Mutating an antibody Fv against an HMA domain-containing protein

Target sequence, from an HMA domain-containing protein: MTVTTYRVEGMTCGHCVSSVTSEVSKIEGVTGVNVDLTAKLVTVTSGAALDDTAVGAAVDEAGYELAGRVEARDDDAAGAEKAGACCGSGGCS

Starting Fv, numbered sequentially along each chain: VH: QVQLVQSGAEVKKPGASVKVSCKASGYDFTWSFIHWVRQAPGQGLEWMGYIFHRTGAAKYNEKFKGKATMTSDTSASTAYMELSSLRSDDTAVYYCARMGRNPSLESYWGQGTTVTVSS VL: DIVMTQSPSTLSASVGDRVTITCKASQSIGSRLAWYQQKPGKAPKLLISDASSLQSGVPSRFSGSGSGTEFTLTISSLQPDDFATYFCQQESLSNTTFGQGTKLEIK

The two are predicted to dock like this:
Amino acid sequence: MTVTTYRVEGMTCGHCVSSVTSEVSKIEGVTGVNVDLTAKLVTVTSGAALDDTAVGAAVDEAGYELAGRVEARDDDAAGAEKAGACCGSGGCS
Amino acid sequence: QVQLVQSGAEVKKPGASVKVSCKASGYDFTWSFIHWVRQAPGQGLEWMGYIFHRTGAAKYNEKFKGKATMTSDTSASTAYMELSSLRSDDTAVYYCARMGRNPSLESYWGQGTTVTVSS
Amino acid sequence: DIVMTQSPSTLSASVGDRVTITCKASQSIGSRLAWYQQKPGKAPKLLISDASSLQSGVPSRFSGSGSGTEFTLTISSLQPDDFATYFCQQESLSNTTFGQGTKLEIK
């Protein structure tokens, strides 16, 4: 299992969680998605390494913007919290 | 602040090629999509494709496959679009754009690059 | 491809008028519809995204409505700065398409 954390901009609403989760889950091999609205992080669990283009496309389709990837080290950058109830794009509802 | 600045106007003969540049500033260029859109004189807007700069992956409108080539140089924060085998009906204004879909992510367009193809 | 059809193609109106521009999609696009304003020699300016979400800095006299296949842009009271060409766009990362445009002219 691979865990990859991405920085995502524009997530200001709780519906962002459902939109991002839905689009990112469509990527082949993704088994888990965690959205931390406060930290602006999306953590993806997958069977193999992810294609950054596929993640970028999924995030864009959800209405947000991929801004980077947290590089893997011994430090886990996913200080994940439960997502709030806010969404930045018209993907809410 | 986000800004996209395009290269200047070009006058070309049929059969030549042209490379339009789009320099980005004010945000992390590497993790973004840049779209290219054309507008022929007196016509509407026509999407040509996008490039994702992190990977260099591009997707083209089928109409422009073989005509347009999109590349980028992340170290210079610059996207490029090359048009080959120019014809008179390639005369248009070519825009680069970063398209946002919500109030938190605004859309930004370059000023446009006029390409004129004439004998 | 999703075809976006605007009506009318040209609209003549006076300052202070209420105007409505219609955009019809060839198949349902949900609320994924944007409106742009373009003045001669300038890049398009995004006014509205997601059918009804007004962009920052856009005057409140602009509003958008609709879902599915039919959408409207409304300007409640025309100002001199509003005479321009307006385009709708179905919002997709790939294969986005634009309406042919509506030219709003001074009467």

The structures and binding effects described here were computed rather than measured, and could be mistaken.

1. The first variant combined VH p.Phe33Tyr with VL p.Arg32Asn and p.Leu93Pro. In the starting design, VH Phe33 lay against target Gly56 and Ala57, VL Leu93 against target Ala57 and Asp60, and VL Arg32 formed a salt bridge with Glu61 on that same helix. If these mutations were made, binding would probably be severely compromised, according to the prediction. No reliable pose emerged, so a weakened hold on the helix was only a plausible cause. The starting design remained the incumbent.

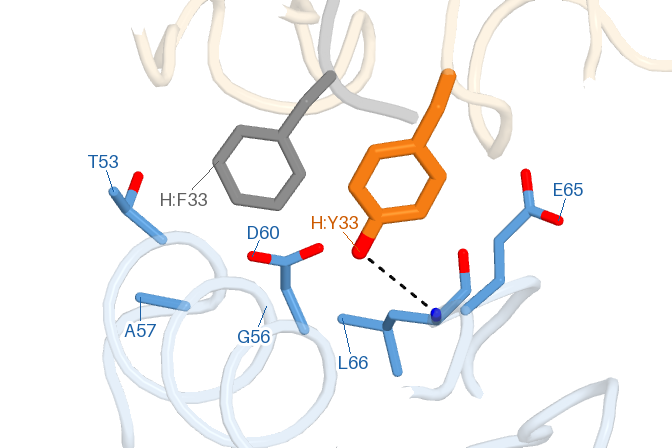
VH p.Phe33Tyr near target Gly56, Ala57 and Asp60, with the old side chain gray, the new one orange and the target blue. Only one of the repeated predictions is pictured each time, with dashes for its possible hydrogen bonds; the discussion ignores those that don't recur across predictions.

2. Next came VH p.Phe33His and p.Ala57Asn with VL p.Ser31Gln. VH Phe33 had covered target Gly56 and Ala57, VH Ala57 had touched target Thr53, and VL Ser31 had no stable contact. Taken as a set, the mutations appeared to disfavor predicted binding. The complex could not be modelled with confidence, though more polar side chains may have suited the helix's small residues poorly.

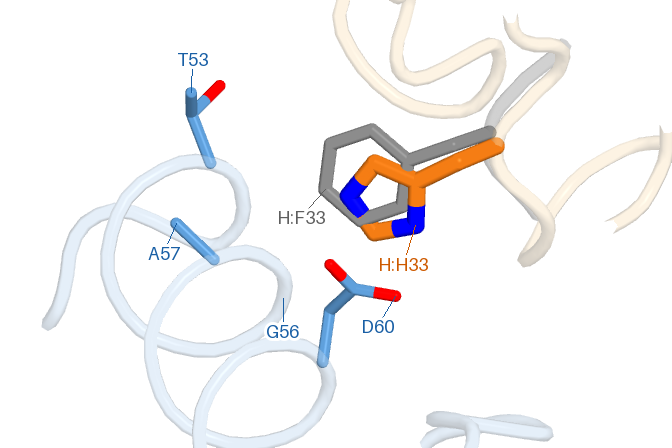
VH p.Phe33His with target Thr53, Gly56, Ala57 and Asp60.

3. This variant carried VH p.Ala57Leu, p.Arg98Asn and p.Arg101Ser. The alanine had rested on target Thr53, while in CDR-H3, Arg98 had paired with target Glu65 and Arg101 had hydrogen-bonded to the target's Glu61 backbone. If tested, it would be expected to come out far behind the incumbent. Its placement was uncertain, but removing positive charge opposite an acidic surface was a likely cost.

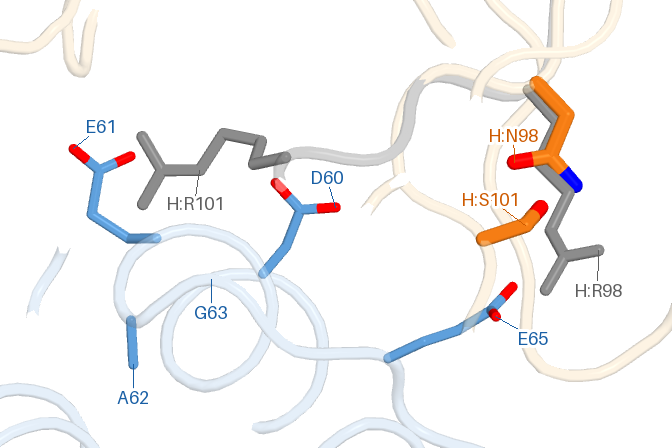
VH p.Arg101Ser and p.Arg98Asn, overlaid on the earlier pose, with target Asp60, Glu61 and Glu65.

4. VH p.Trp31Met and p.Arg101Gln were paired with VL p.Ser92His. VH Trp31 in CDR-H1 had spread across target Tyr6, Asp52 and the Leu66 to Arg69 strand. VH Arg101 had bonded to the backbone of target Glu61, a residue VL Ser92 only grazed. Binding-wise, the variant was predicted to be heavily impaired. There was no dependable structure to inspect, although a flexible methionine might well fail to replace a broad, flat indole.

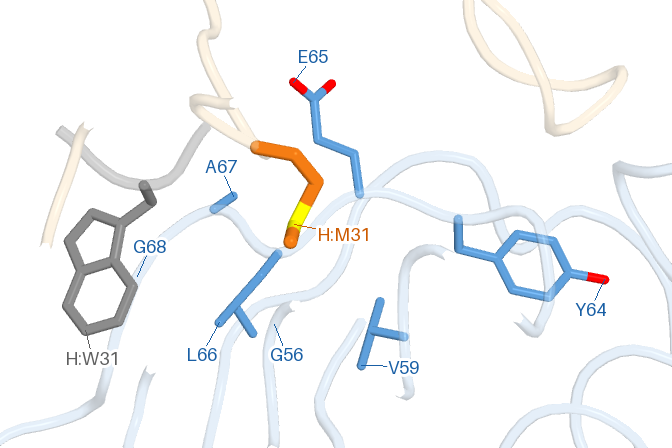
VH p.Trp31Met, overlaid on the earlier pose, with target Leu66, Ala67 and Gly68.

5. The mutations here were VH p.Asp28Asn, p.Ser104Glu and p.Glu106Gly. The aspartate had brushed target Ala67, the serine had sat against target Gly10, and the glutamate had no regular partner. Following these changes, the complex showed improved predicted binding, and the variant became the incumbent. VH Asn28 settled against target Ala67 and hydrogen-bonded to its backbone, VH Glu104 met target Thr12, and VL Arg32 gained a salt bridge with target Glu23. An amide can donate a hydrogen bond where a carboxylate cannot, and less net negative charge may also have helped, but no mutation was isolated.

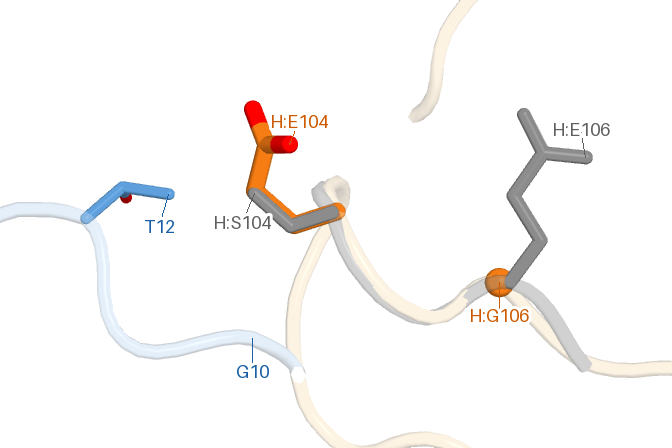
VH p.Ser104Glu and p.Glu106Gly with target Gly10 and Thr12.

6. VH p.Phe52Tyr and p.Arg54Ser, in CDR-H2, came with VL p.Thr96Pro. VH Phe52 had contacted target Asp52, Thr53 and Gly56. VH Arg54 had paired with target Asp52 while lying near the like-charged target Arg69, and VL Thr96 had no lasting contact. The binder with these mutations was predicted to underperform the incumbent. VH Tyr52 kept only target Thr53, VH Ser54 scarcely reached target Asp52, and VH Trp31 left target Tyr6. The lost salt bridge may have mattered in this background, or the proline may have distorted CDR-L3.

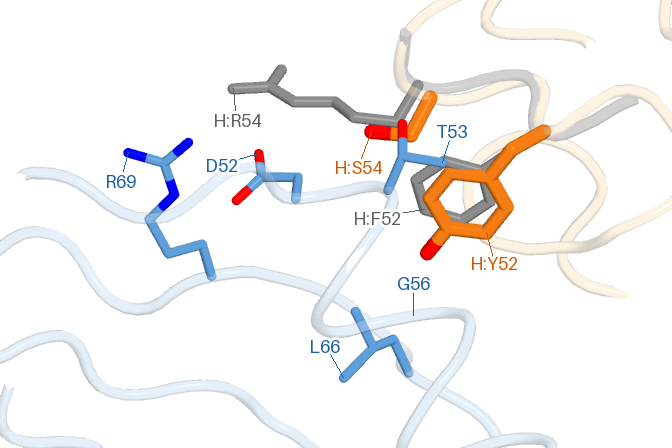
VH p.Phe52Tyr and p.Arg54Ser with target Asp52, Thr53, Gly56 and Arg69.

7. This variant joined VH p.Trp31Ile to VL p.Arg32Gln and p.Leu93Ala. The tryptophan had covered the target's Leu66 to Arg69 strand, the arginine had bridged to target Glu23 and Glu61, and the leucine had leaned on target Ala57 and Asp60. If these changes were made, binding would be expected to suffer badly. No trustworthy pose was found, but reduced nonpolar surface and a lost charge could both have contributed.

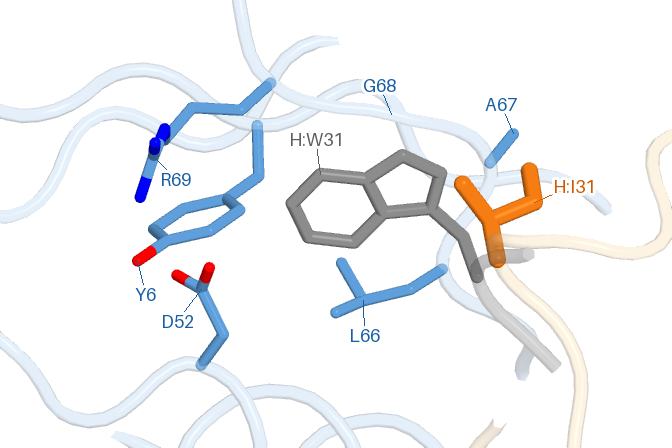
VH p.Trp31Ile, overlaid on the earlier pose, with target Tyr6, Asp52 and Leu66 to Arg69.

8. VH p.Gly100Lys changed a CDR-H3 residue that had made no consistent target contact. Taken on its own, it appeared to favor binding in the prediction, and it was carried into the new incumbent. The lysine formed salt bridges with target Asp60 and Glu65 and lay along the latter. VH Ser32 also came against target Glu65, while VH Leu105 lost that contact. The likely explanation was that a long, positive side chain could reach acidic groups on both the helix and the strand.

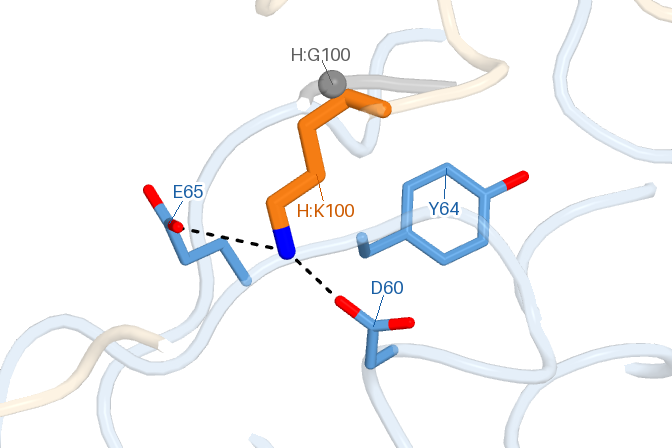
VH p.Gly100Lys with target Asp60, Tyr64 and Glu65.

9. VH p.Lys100Tyr and p.Glu104Leu were combined with VL p.Ser92Lys. VH Lys100 had linked target Asp60 and Glu65, VH Glu104 by now only skimmed target Thr12, and VL Ser92 hydrogen-bonded to target Glu61. If tested, this variant should, by prediction, fall far behind the incumbent. VH Tyr100 still touched target Glu65 but without salt bridges, VH Leu104 stayed marginal, and VL Lys92 lost the hydrogen bond. The result fitted a need for charge at VH position 100, for which a lysine elsewhere apparently did not compensate.

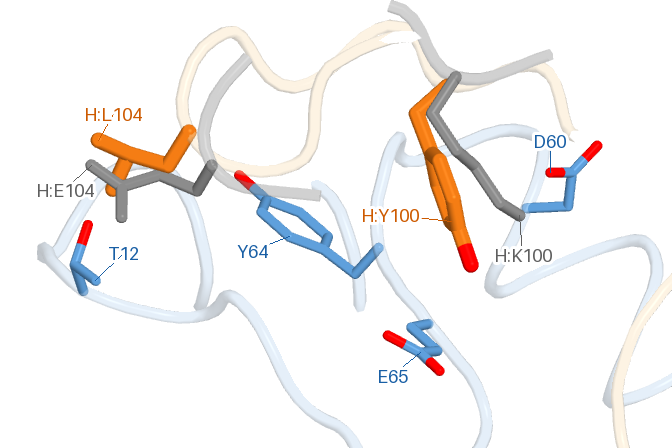
VH p.Lys100Tyr and p.Glu104Leu with target Thr12, Asp60 and Glu65.

10. VL p.Gly30Asp altered a CDR-L1 residue that had made no consistent target contact. Binding-wise, the variant was predicted to be essentially unchanged, and the incumbent stayed. The aspartate found no partner either, which probably explained why the extra negative charge was tolerated.

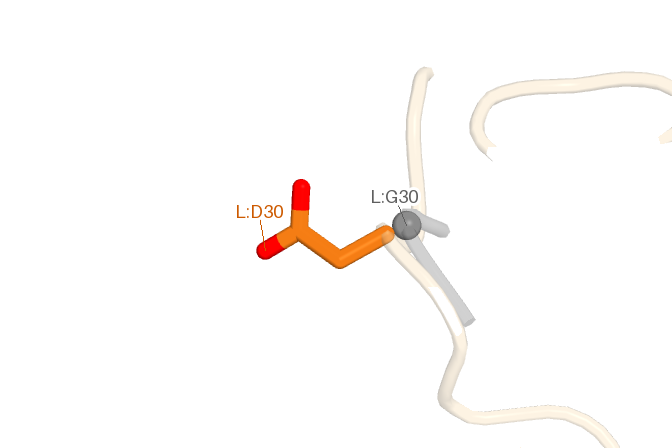
VL p.Gly30Asp, with no target residue close enough to draw.

11. VH p.Trp31Phe and p.Asn102Ser accompanied VL p.Arg32His. The tryptophan had spanned target Tyr6, Asp52 and Leu66 to Arg69, the asparagine had hydrogen-bonded to the backbone of target Gly10 and Gly63, and the arginine had engaged target Glu23 and Glu61. Following these mutations, the modelled complex showed greatly impaired binding. VH Phe31 kept the strand but missed target Tyr6 and Asp52, VH Ser102 traded the backbone bonds for contact with target Tyr64, and VL His32 disengaged. Each replacement was smaller, so insufficient reach was a reasonable inference.

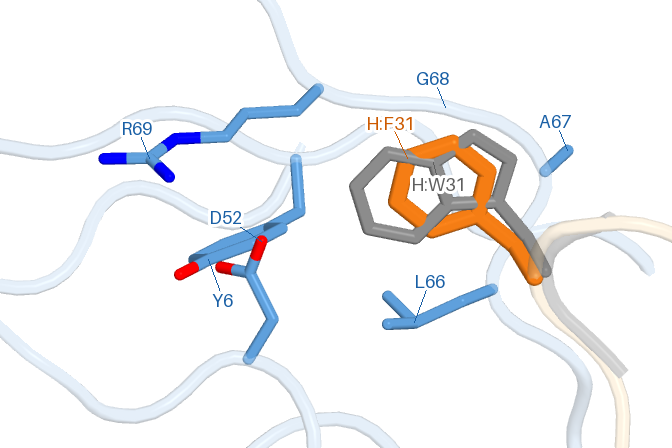
VH p.Trp31Phe with target Tyr6, Asp52 and Leu66 to Arg69.

12. This set was VH p.Arg54Ser and p.Arg98Asn with VL p.Ser92Lys. The arginines had formed salt bridges with target Asp52 and Glu65 respectively, and the serine a hydrogen bond with target Glu61. The resulting binder was predicted to underperform the incumbent by a wide margin. None of the new residues held a contact, and VH Lys100 lost its bridge to target Asp60. Disrupted charge pairing around CDR-H3 was a plausible cause, though the individual effects could not be separated.

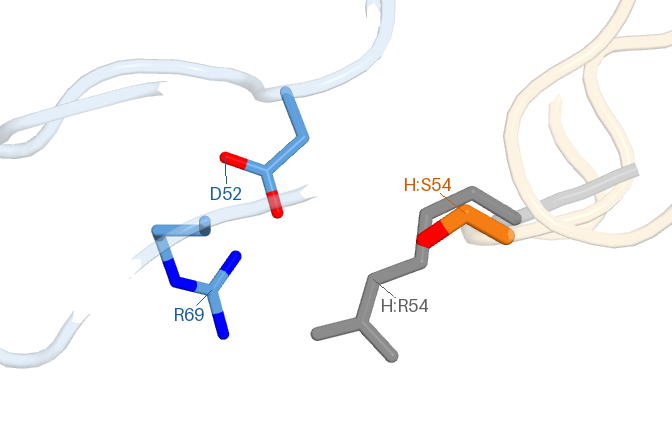
VH p.Arg54Ser with target Asp52 and Arg69.

13. VH p.Phe52Tyr, p.His53Pro and p.Arg54Ser changed consecutive CDR-H2 residues. The phenylalanine had touched target Asp52, Thr53 and Gly56, the histidine had no stable partner, and the arginine had paired with target Asp52 close to target Arg69. If these mutations were made, binding would be expected to improve, so this became the incumbent. VH Tyr52 rested on target Thr53 and VH Ser54 grazed target Asp52. VH Ser32 gained a hydrogen bond to target Glu65 and VH Thr55 a contact with target Asp52, while VL Arg32 released target Glu23. Variant 6 had shared the tyrosine and serine, so VH Pro53 may have shaped the loop to suit them, letting relief from the repulsion of target Arg69 pay off. However, this variant also had VH Lys100 and lacked VL Pro96, so the credit remained unassigned.

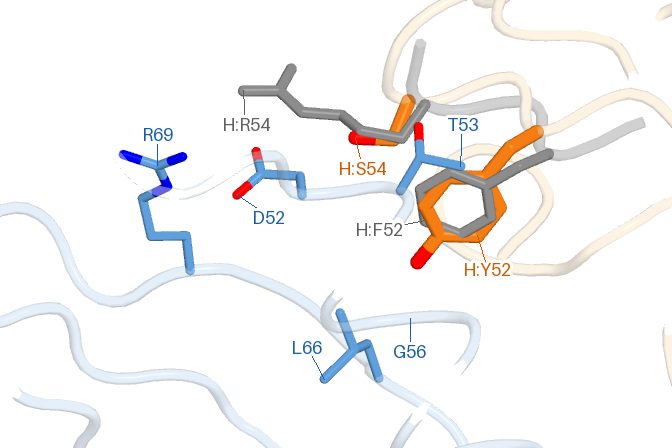
VH p.Phe52Tyr and p.Arg54Ser with target Asp52, Thr53, Gly56 and Arg69.

14. VH p.Trp31Asp and p.Thr55Asn came with VL p.Arg32Tyr. The tryptophan had covered target Asp52 and Leu66 to Arg69, the threonine had hydrogen-bonded to target Thr53, and the arginine had held target Glu61 by side chain and backbone. Taken together, the mutations appeared to disfavor predicted binding strongly. The binding geometry was unresolved, but a small carboxylate near target Asp52 could have both sacrificed packing and added repulsion.

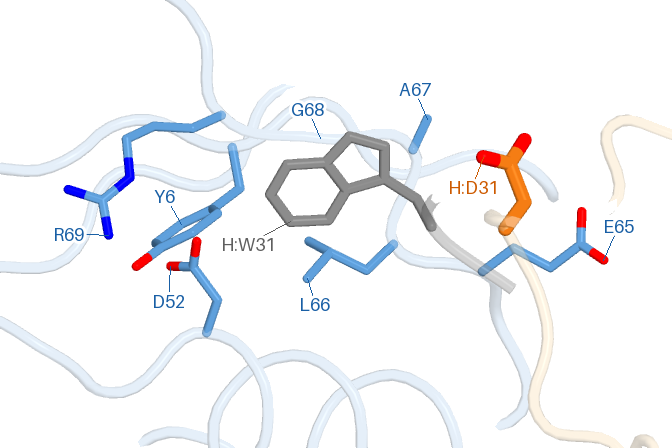
VH p.Trp31Asp with target Tyr6, Asp52 and Glu65 to Arg69.

15. VH p.Leu105Arg was combined with VL p.Arg32Tyr and p.Leu93Arg. VH Leu105 had nestled against target Glu9, Gly10 and Tyr64, VL Arg32 had held target Glu61, and VL Leu93 had touched target Ala57 and Asp60. If tested, the variant would be expected to finish far behind the incumbent. VH Arg105 and Arg101 gained salt bridges with target Glu65 and Glu61 respectively, but both mutated VL positions lost contact. New charge pairs apparently could not offset the lost leucine packing and VL anchoring.

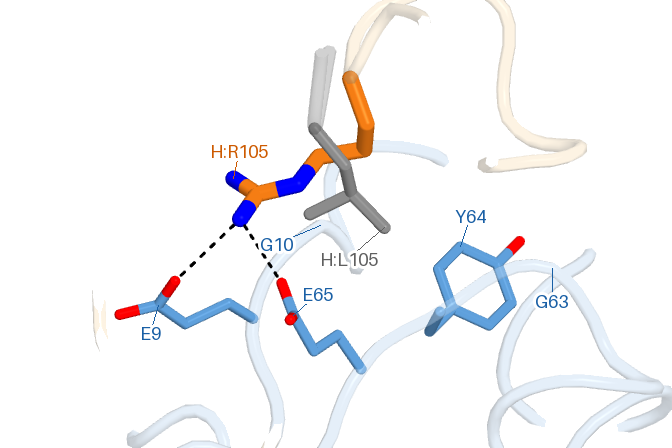
VH p.Leu105Arg with target Glu9, Gly10, Tyr64 and Glu65.

16. VH p.Asn102Asp and p.Leu105Val were joined by VL p.Leu93Thr. VH Asn102 had bonded to the backbone of target Gly10 and Gly63, VH Leu105 had met target Glu9, Gly10 and Tyr64, and VL Leu93 had lain on the helix. Binding-wise, the variant was computed to be severely impaired. None of the replacements maintained a contact. Aspartate lacks the amide's hydrogen-bond donor, and valine and threonine were probably too short.

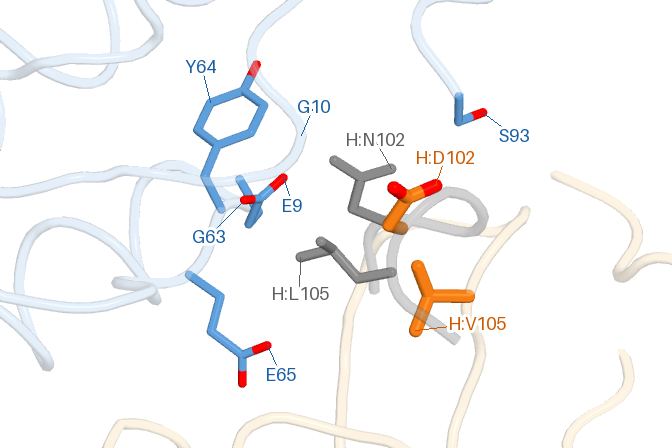
VH p.Leu105Val and p.Asn102Asp with target Glu9, Gly10, Gly63 and Tyr64.

17. This variant carried VH p.Trp31Lys, p.Ala57Leu and p.Lys100Tyr. The tryptophan had lain over target Asp52 and Leu66 to Arg69, the alanine against target Thr53, and the lysine between target Asp60 and Glu65. Following these changes, the complex showed far poorer predicted binding. No convincing pose was obtained, but losing the indole and the lysine's salt bridges together offered a likely reason.

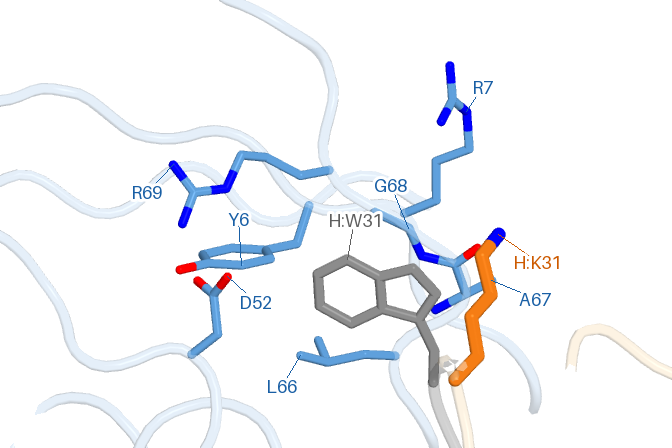
VH p.Trp31Lys, overlaid on the earlier pose, with target Tyr6, Asp52 and Leu66 to Arg69.

The best design overall was variant 13: VH: QVQLVQSGAEVKKPGASVKVSCKASGYNFTWSFIHWVRQAPGQGLEWMGYIYPSTGAAKYNEKFKGKATMTSDTSASTAYMELSSLRSDDTAVYYCARMKRNPELGSYWGQGTTVTVSS VL: DIVMTQSPSTLSASVGDRVTITCKASQSIGSRLAWYQQKPGKAPKLLISDASSLQSGVPSRFSGSGSGTEFTLTISSLQPDDFATYFCQQESLSNTTFGQGTKLEIK

It carried VH p.Asp28Asn, p.Phe52Tyr, p.His53Pro, p.Arg54Ser, p.Gly100Lys, p.Ser104Glu and p.Glu106Gly, with VL unchanged. Its interface was modelled with confidence, and it was predicted to bind far better than the start.

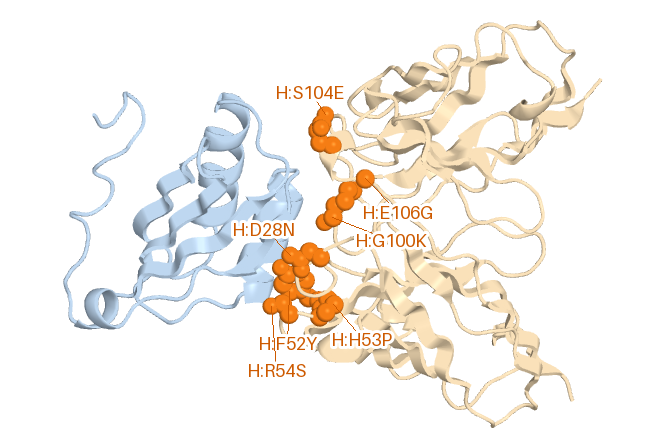
The final complex, with the target pale blue, the binder pale orange and side chains differing from the start as orange spheres.

For this target, the predictions favored well-placed positive charge facing its Asp60, Glu61 and Glu65. VH Lys100 was the only isolated gain, and it sat in an interface that included VH Arg98, VH Arg101 and VL Arg32. The favored designs also kept a large aromatic, VH Trp31, on the target's Leu66 to Arg69 strand, hydrophobic VH Phe33 and VL Leu93 on its helix, and VH Leu105 by its Gly10 and Tyr64. Neutral amides at VH positions 28 and 102 supplied hydrogen bonds to the target backbone.

The predictions disfavored variants that shrank those packing residues or made them polar, or that removed those positive charges, although this evidence came from combined mutations. Positive charge was not useful everywhere: variants adding it at VH 105, VL 92 or VL 93 fared poorly, and VH Arg54, near target Arg69, could be given up alongside VH Tyr52 and Pro53.